# Side-chain swaps in a nanobody against a HicA toxin

The target is a bacterial addiction module toxin of the HicA family.

Target sequence: MKFRQVIEILNEYNITFLRNGKGSHKIYEGTHSGRTWMVVLSYDQLGDDAPKGTLDSIKRQSGIPKRRFRQ

Starting nanobody, numbered sequentially along the chain: QVQLQESGGGLVQAGGSLRLTCALSERTSSIKGMGWFRQPPGKEREFVASLNLNSGRTHYTDSVKGRFTISRDNAENTLYLQMNSLKTEDTAVYYCAADKIIFGFRDKEIEYWGQGTQVTVSS

In silico complex, binder last:
Amino acid sequence: MKFRQVIEILNEYNITFLRNGKGSHKIYEGTHSGRTWMVVLSYDQLGDDAPKGTLDSIKRQSGIPKRRFRQ
Amino acid sequence: QVQLQESGGGLVQAGGSLRLTCALSERTSSIKGMGWFRQPPGKEREFVASLNLNSGRTHYTDSVKGRFTISRDNAENTLYLQMNSLKTEDTAVYYCAADKIIFGFRDKEIEYWGQGTQVTVSS
């Protein structure tokens, strides 16, 4: 799954770019399901592949149902 | 197909102001982010400002904070960049950009781009 696709899913759940962090880190934040979520992404290009471990961490940080990331 | 058309560029003296306009030919529900980039002479294209079309949240590169304002008019599908207190280092071709995502500072793989409008700031 590409980081562009990950971000499309995050934006669908109102989790959007907030600010840059250290290095290639990008901070995403938003509210859904009555809670505020913060997701840290680390990518250089939107076309980069998200490694499985990174994707698993994004699923936990975002509070998004895991099934959404299989599409 | 989404098309972007910039206007409002030109020649201005340092300390002056310009307002750039970007007309979006059609807005689908999928466009969530818009913004401005610029390419100074002999340099890479760089981020200037972005707008989350849903929340209205804005982001600016440090060198333009307090001088530039990004805004939009929903009724006319139009994005603006008000540029005040212009400096010679603001000289560049300015590009309008749009995407299905709300893109950040370092995202350069944006889906839709305008043709660019030249801004030249003379001393």

All structures and binding outcomes here were computed, and none was measured.

## Trial 1: I102L

I102L was predicted to bind more weakly than the starting design. In the binder's CDR3, I102 had packed against target T16 and hydrogen-bonded through its backbone to target N11. The leucine variant could not be placed reliably. Leucine is equally hydrophobic but branches farther from the backbone, so shape may have mattered.

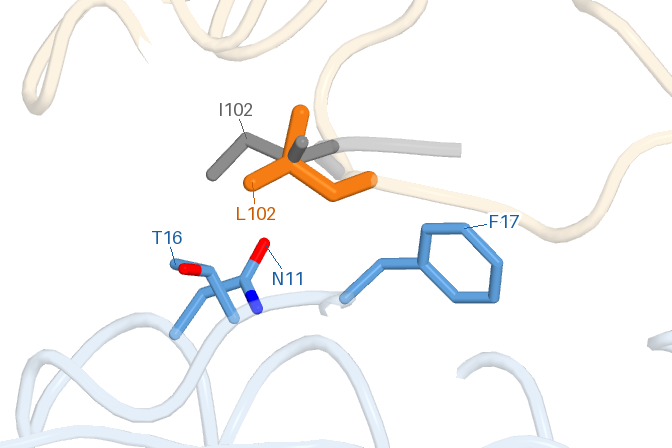
I102L near target N11, T16 and F17, with the old side chain gray, the new one orange and target residues blue. Only one of the repeated predictions is pictured each time, with dashes for its possible hydrogen bonds; the text follows the consensus of the predictions, so the two can differ.

## Trial 2: R57L and D99K

Predicted affinity fell with R57L and D99K. Binder R57, in CDR2, had only grazed target T16, F17 and L18, while D99, in CDR3, had formed a salt bridge with target R4. No dependable complex emerged. Lysine would put like charges together, a plausible cause, although the swaps were not separated.

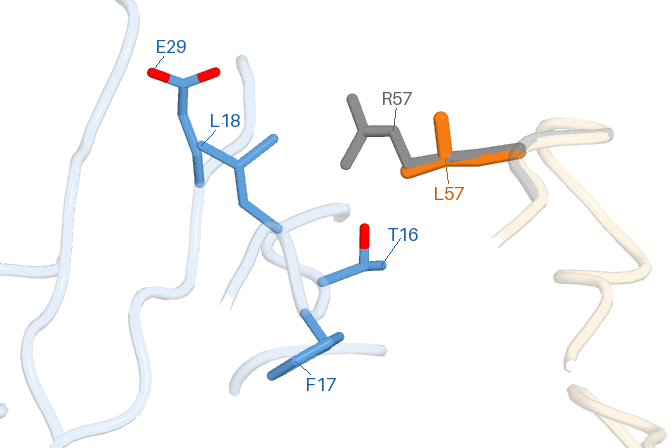
R57L, overlaid on the earlier pose, near target T16, F17 and L18.

## Trial 3: R106S

R106S was predicted to bind more tightly and became the running best. The CDR3 arginine had hydrogen-bonded to the backbone of target G23. Serine gave this up and lightly touched target K26, while binder F105 gained packing on target F17. Removing a long, positive side chain near a lysine may have helped the loop settle.

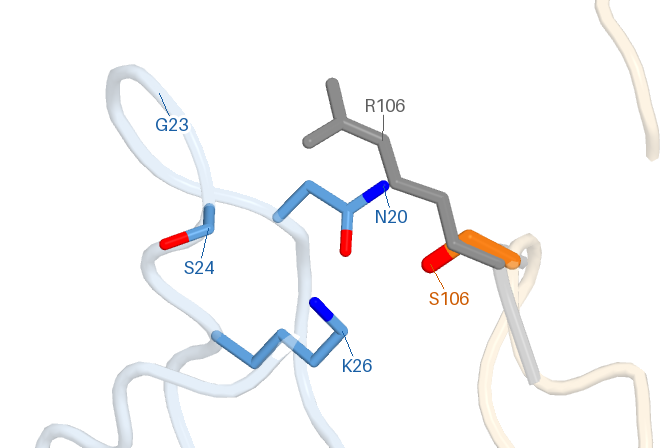
R106S near target N20, G23, S24 and K26.

## Trial 4: F105V and D107V

F105V with D107V was predicted to destabilize the complex greatly. Binder F105 had rested on target F17, and D107 had packed against target Y43 and L46, hydrogen-bonding to the tyrosine. The variant's position was uncertain. Valine offers neither an aromatic face nor a polar side chain, and either loss could have contributed.

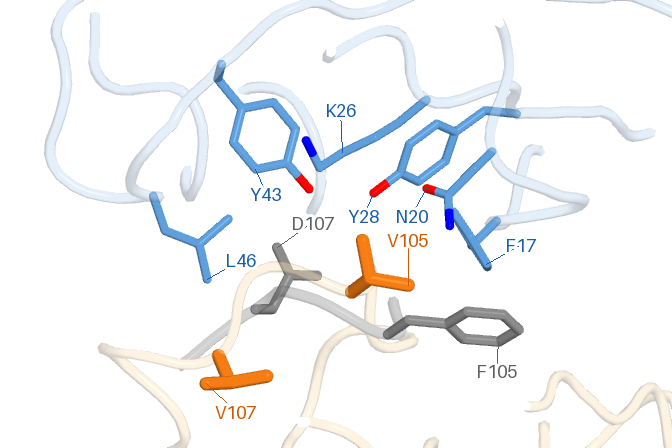
F105V and D107V near target F17, Y43 and L46.

## Trial 5: K32S and K100L

Predicted affinity dropped sharply with K32S and K100L. Binder K32, in CDR1, had just brushed target N11, and K100, in CDR3, had no consistent contact. So little contact does not explain why the variant lacked a reliable binding mode.

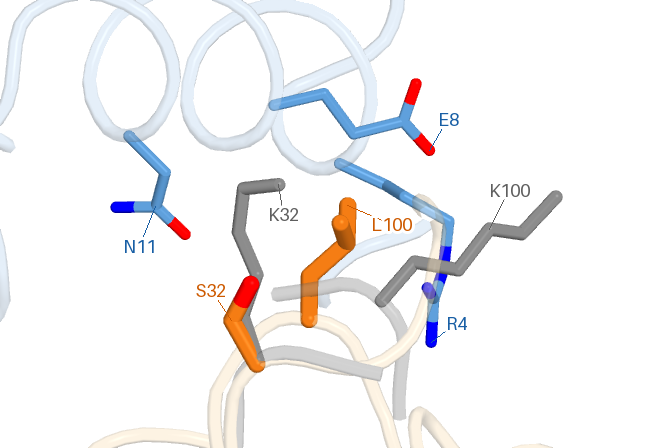
K32S and K100L, overlaid on the earlier pose, near target R4, E8 and N11.

## Trial 6: D99Y and I110V

D99Y with I110V was predicted to be highly damaging. Binder D99 had paired with the charge of target R4, which I110 scarcely reached. The new complex could not be modelled with confidence. Tyrosine is bulky and neutral, making the lost salt bridge the likelier explanation.

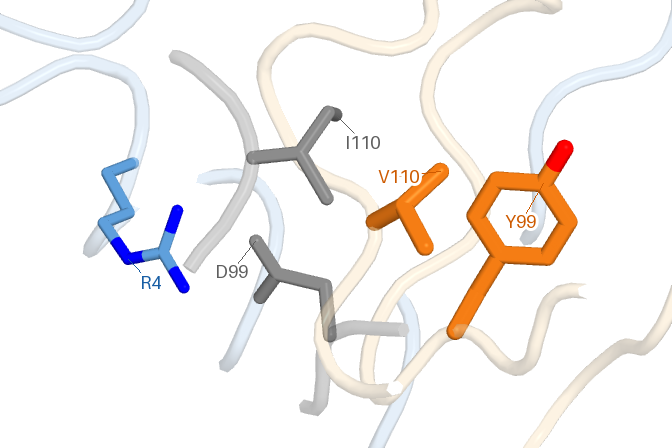
D99Y and I110V near target R4.

## Trial 7: R57F and E109Y

The R57F and E109Y variant was predicted to bind much more weakly. In the running best, R57 hydrogen-bonded to the backbone of target F17. Binder E109, in CDR3, packed on target Q45 and L46, bonded to the L46 backbone, and used its own backbone to bond to target R4. No clear placement survived, perhaps because rigid rings suited these polar sites poorly.

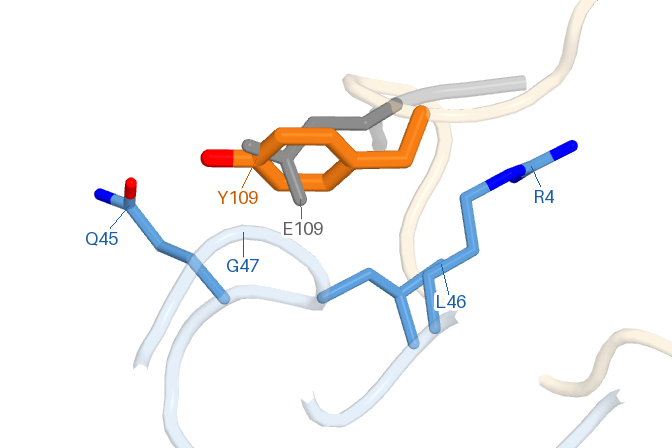
E109Y near target R4, Q45, L46 and G47.

## Trial 8: F103S

F103S decreased predicted affinity. Binder F103, in CDR3, had made only glancing contact with target F17, yet the serine variant had no dependable pose. The ring may have supported the loop's shape in this sequence, but the contacts do not show that.

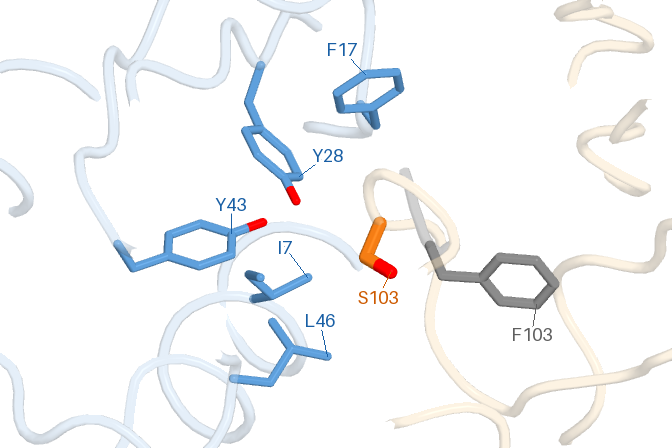
F103S near target I7, F17, Y28 and L46.

## Trial 9: R57L and I101T

Together, R57L and I101T were predicted to destabilize the complex severely. Binder I101, in CDR3, had packed on helix residues I7 and E8 and loop residue L46 of the target. The variant's orientation was unresolved. The smaller, polar threonine probably covered this largely hydrophobic patch less well, but leucine also could not make R57's side-chain bond to target F17.

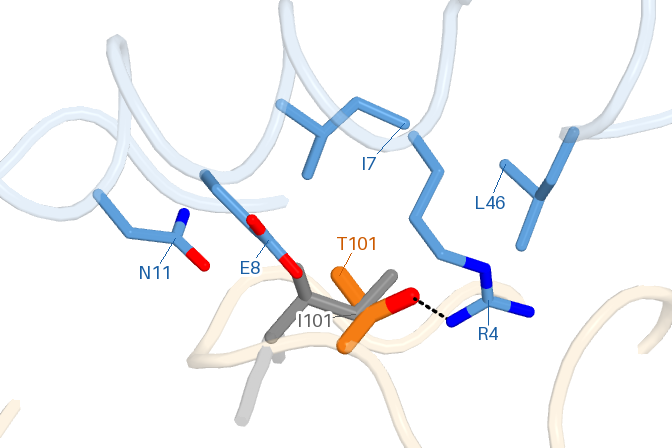
I101T near target I7, E8 and L46.

## Trial 10: D107T and E109K

Predicted affinity fell steeply with D107T and E109K. Both binder acids had lain against the target loop spanning Y43 to L46, and the variant found no convincing fit. Removing one negative charge and reversing another may have disrupted hydrogen bonding there and repelled nearby target R4.

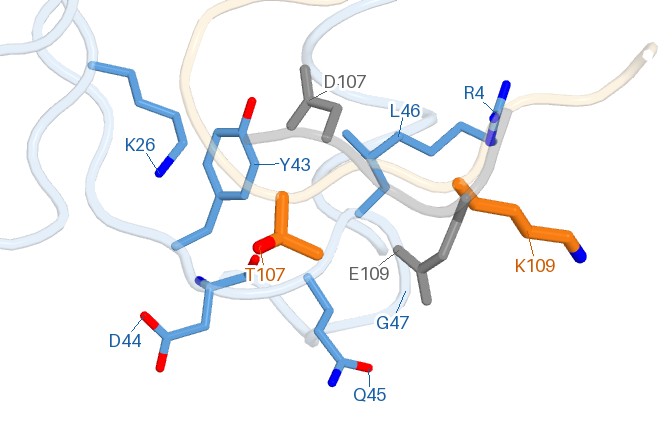
D107T and E109K, overlaid on the earlier pose, near target R4, Y43, Q45 and L46.

## Trial 11: F103S and E109D

Predicted affinity rose with F103S and E109D, and both joined R106S in the running best. Binder S103 lightly touched target I7, F17, Y28 and L46, while D109 kept the glutamate's contacts.

Elsewhere, binder R57 gained packing on target L18 and binder K108 on target Q45, and binder I101 traded target L46 for R4. Binder F105 left target F17, and D107 lost its bond to target Y43. Since F103S alone had lowered predicted affinity, the shorter acid or the combination probably allowed a better loop arrangement.

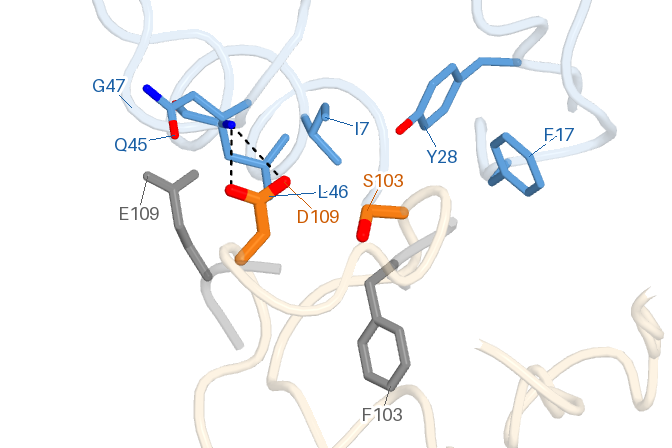
F103S and E109D near target I7, F17, Y28, Q45 and L46.

## Trial 12: R57M and D99G

R57M with D99G was predicted to bind far more weakly. Binder R57 had packed on target L18 and bonded to the F17 backbone, and binder D99 had kept its salt bridge to target R4. The variant could not be positioned with certainty. Neither replacement can reproduce those polar interactions, so either may have been responsible.

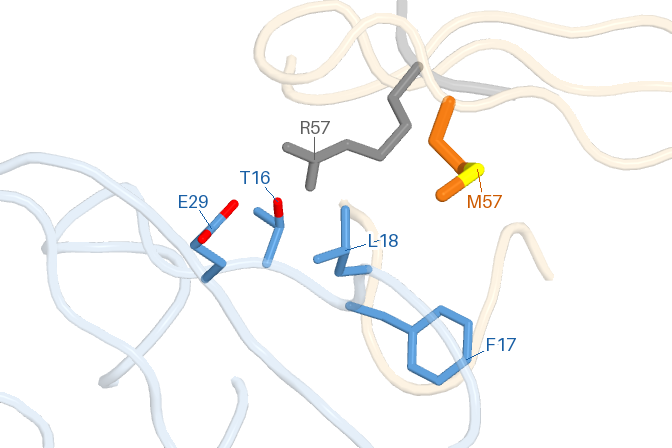
R57M near target T16, F17 and L18.

## Trial 13: S103G and G104Y

S103G and G104Y were predicted to be strongly damaging as a pair. Binder S103 and G104 had both skimmed target F17 and Y28, with G104 also near target Y43. No trustworthy pose remained. Tyrosine may have crowded these rings, or moving the glycine may have changed how CDR3 turned.

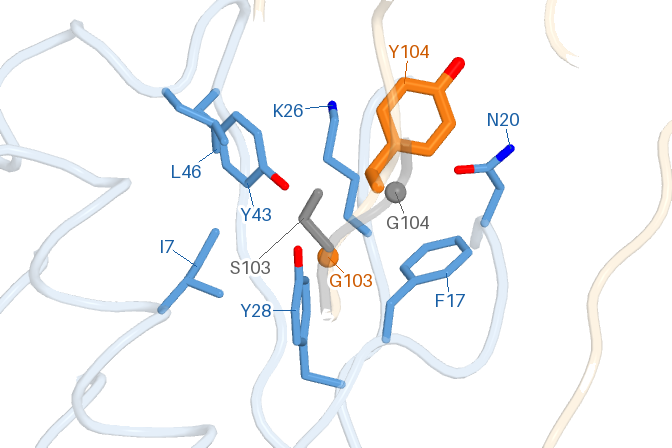
S103G and G104Y near target F17, Y28 and Y43.

## Trial 14: D109I and E111S

D109I with E111S caused a large fall in predicted affinity. Binder D109 had contacted target R4, Q45 and L46, and E111, in CDR3, now formed a salt bridge with target R4. The variant's binding mode was undetermined. Losing negative charge around that arginine was a likely cause.

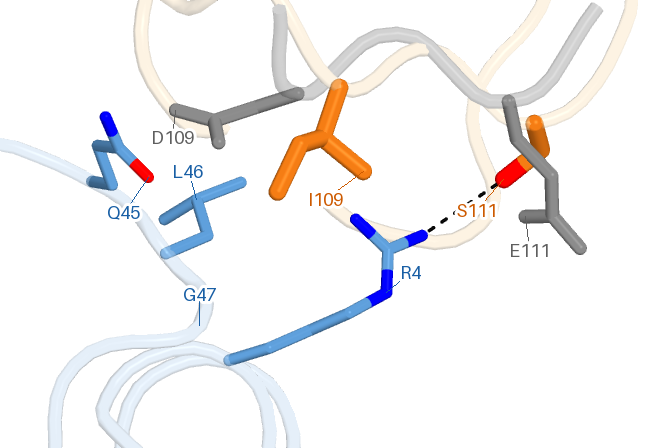
D109I and E111S near target R4, Q45 and L46.

## Trial 15: G33E and I110V

G33E with I110V was predicted to bind much more tightly, and both swaps entered the running best. Neither binder position, 33 in CDR1 or 110 in CDR3, touched the target consistently before or after. Binder R57 lost its bond to target F17, K108 its packing on target Q45, and D109 its backbone bond to target R4.

The contacts do not explain the gain, which might reflect loop support or overall charge. The presence of I110V here also strengthened the suspicion that D99Y had caused the loss in trial 6.

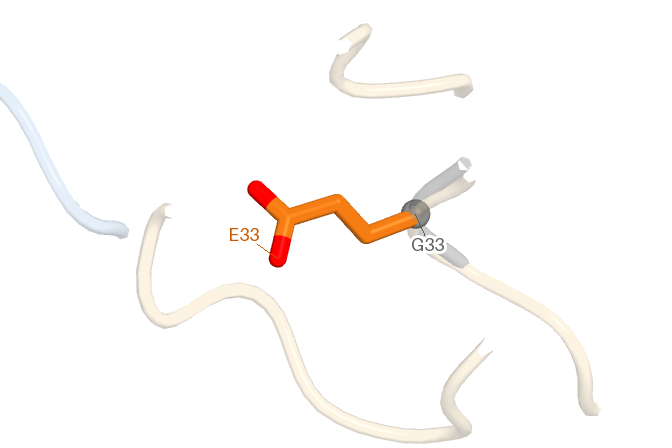
G33E, with no target residue close enough to be drawn.

## Trial 16: I102T

I102T decreased predicted affinity greatly. Like isoleucine, binder T102 packed on target T16 and made backbone hydrogen bonds to target N11 and F17. It added a bond to N11, and binder R57 and D109 regained their bonds to target F17 and R4. Extra hydrogen bonds evidently did not compensate, perhaps because threonine buried less hydrophobic surface and its hydroxyl had to shed water.

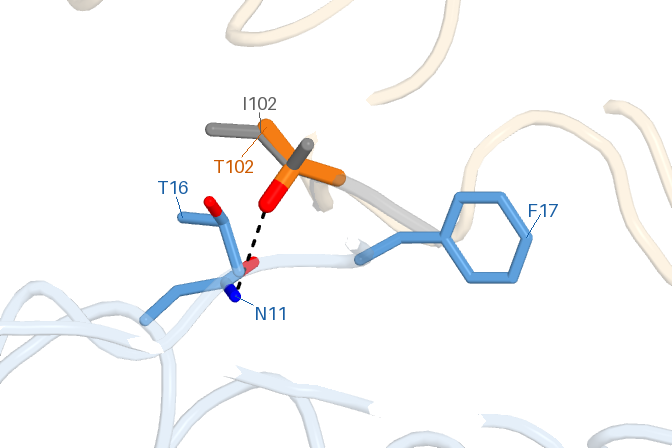
I102T near target N11, T16 and F17.

## Trial 17: I101L and S106L

I101L with S106L was predicted to bind considerably more weakly. Binder L101 retained isoleucine's packing on target R4, I7 and E8. Binder S106 had by now packed on target K26 and Y43 and hydrogen-bonded to Y43, whereas L106 packed on target F17 instead. This pointed toward the lost serine contacts, although a subtler misfit at 101 remained possible.

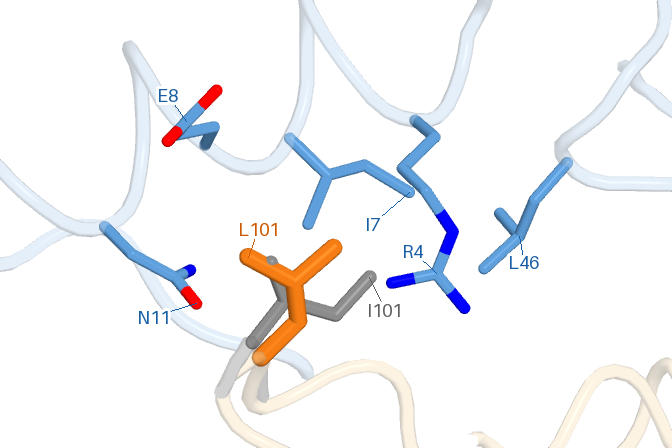
I101L near target R4, I7 and E8.

## The final design and what the target wants

The best design came from trial 15. It carried G33E, F103S, R106S, E109D and I110V, had a confidently modelled interface, and was predicted to bind much more tightly than the start.

Final sequence: QVQLQESGGGLVQAGGSLRLTCALSERTSSIKEMGWFRQPPGKEREFVASLNLNSGRTHYTDSVKGRFTISRDNAENTLYLQMNSLKTEDTAVYYCAADKIISGFSDKDVEYWGQGTQVTVSS

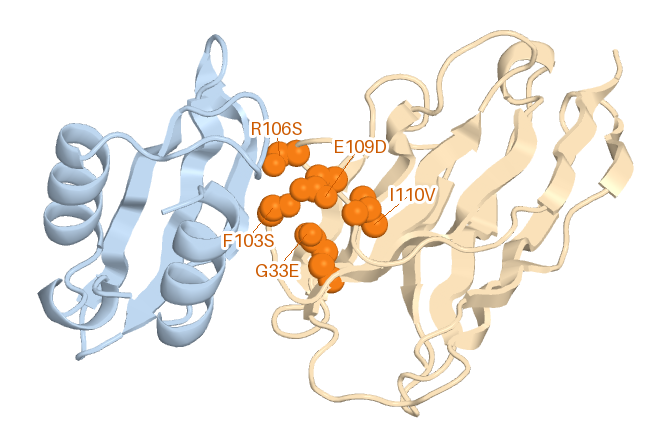
The final complex, with the target pale blue, the binder pale orange and side chains that differ from the start as orange spheres.

The predictions favor an interface carried mainly by CDR3. Binder I101 covers the target helix at R4, I7 and E8, while I102 packs on T16 and pairs with the F17 backbone. Isoleucine is preferred at both, most clearly at 102, where leucine and threonine each lowered predicted affinity.

They also favor acids at binder 99 and 111 facing target R4, and aspartates at 107 and 109 against the target loop around L46. A small, polar serine suits binder 106 beside target K26 and Y43. In CDR2, R57 and the unvaried H59 cover target L18 and F17. S103 is supported only alongside D109, and E33 and V110 only as a pair.

The models argue against removing or reversing the CDR3 acids, replacing R57 with a hydrophobic residue, or adding bulk at binder 104 or 106, though that evidence comes from paired swaps. They also caution against trading hydrophobic packing for extra hydrogen bonds.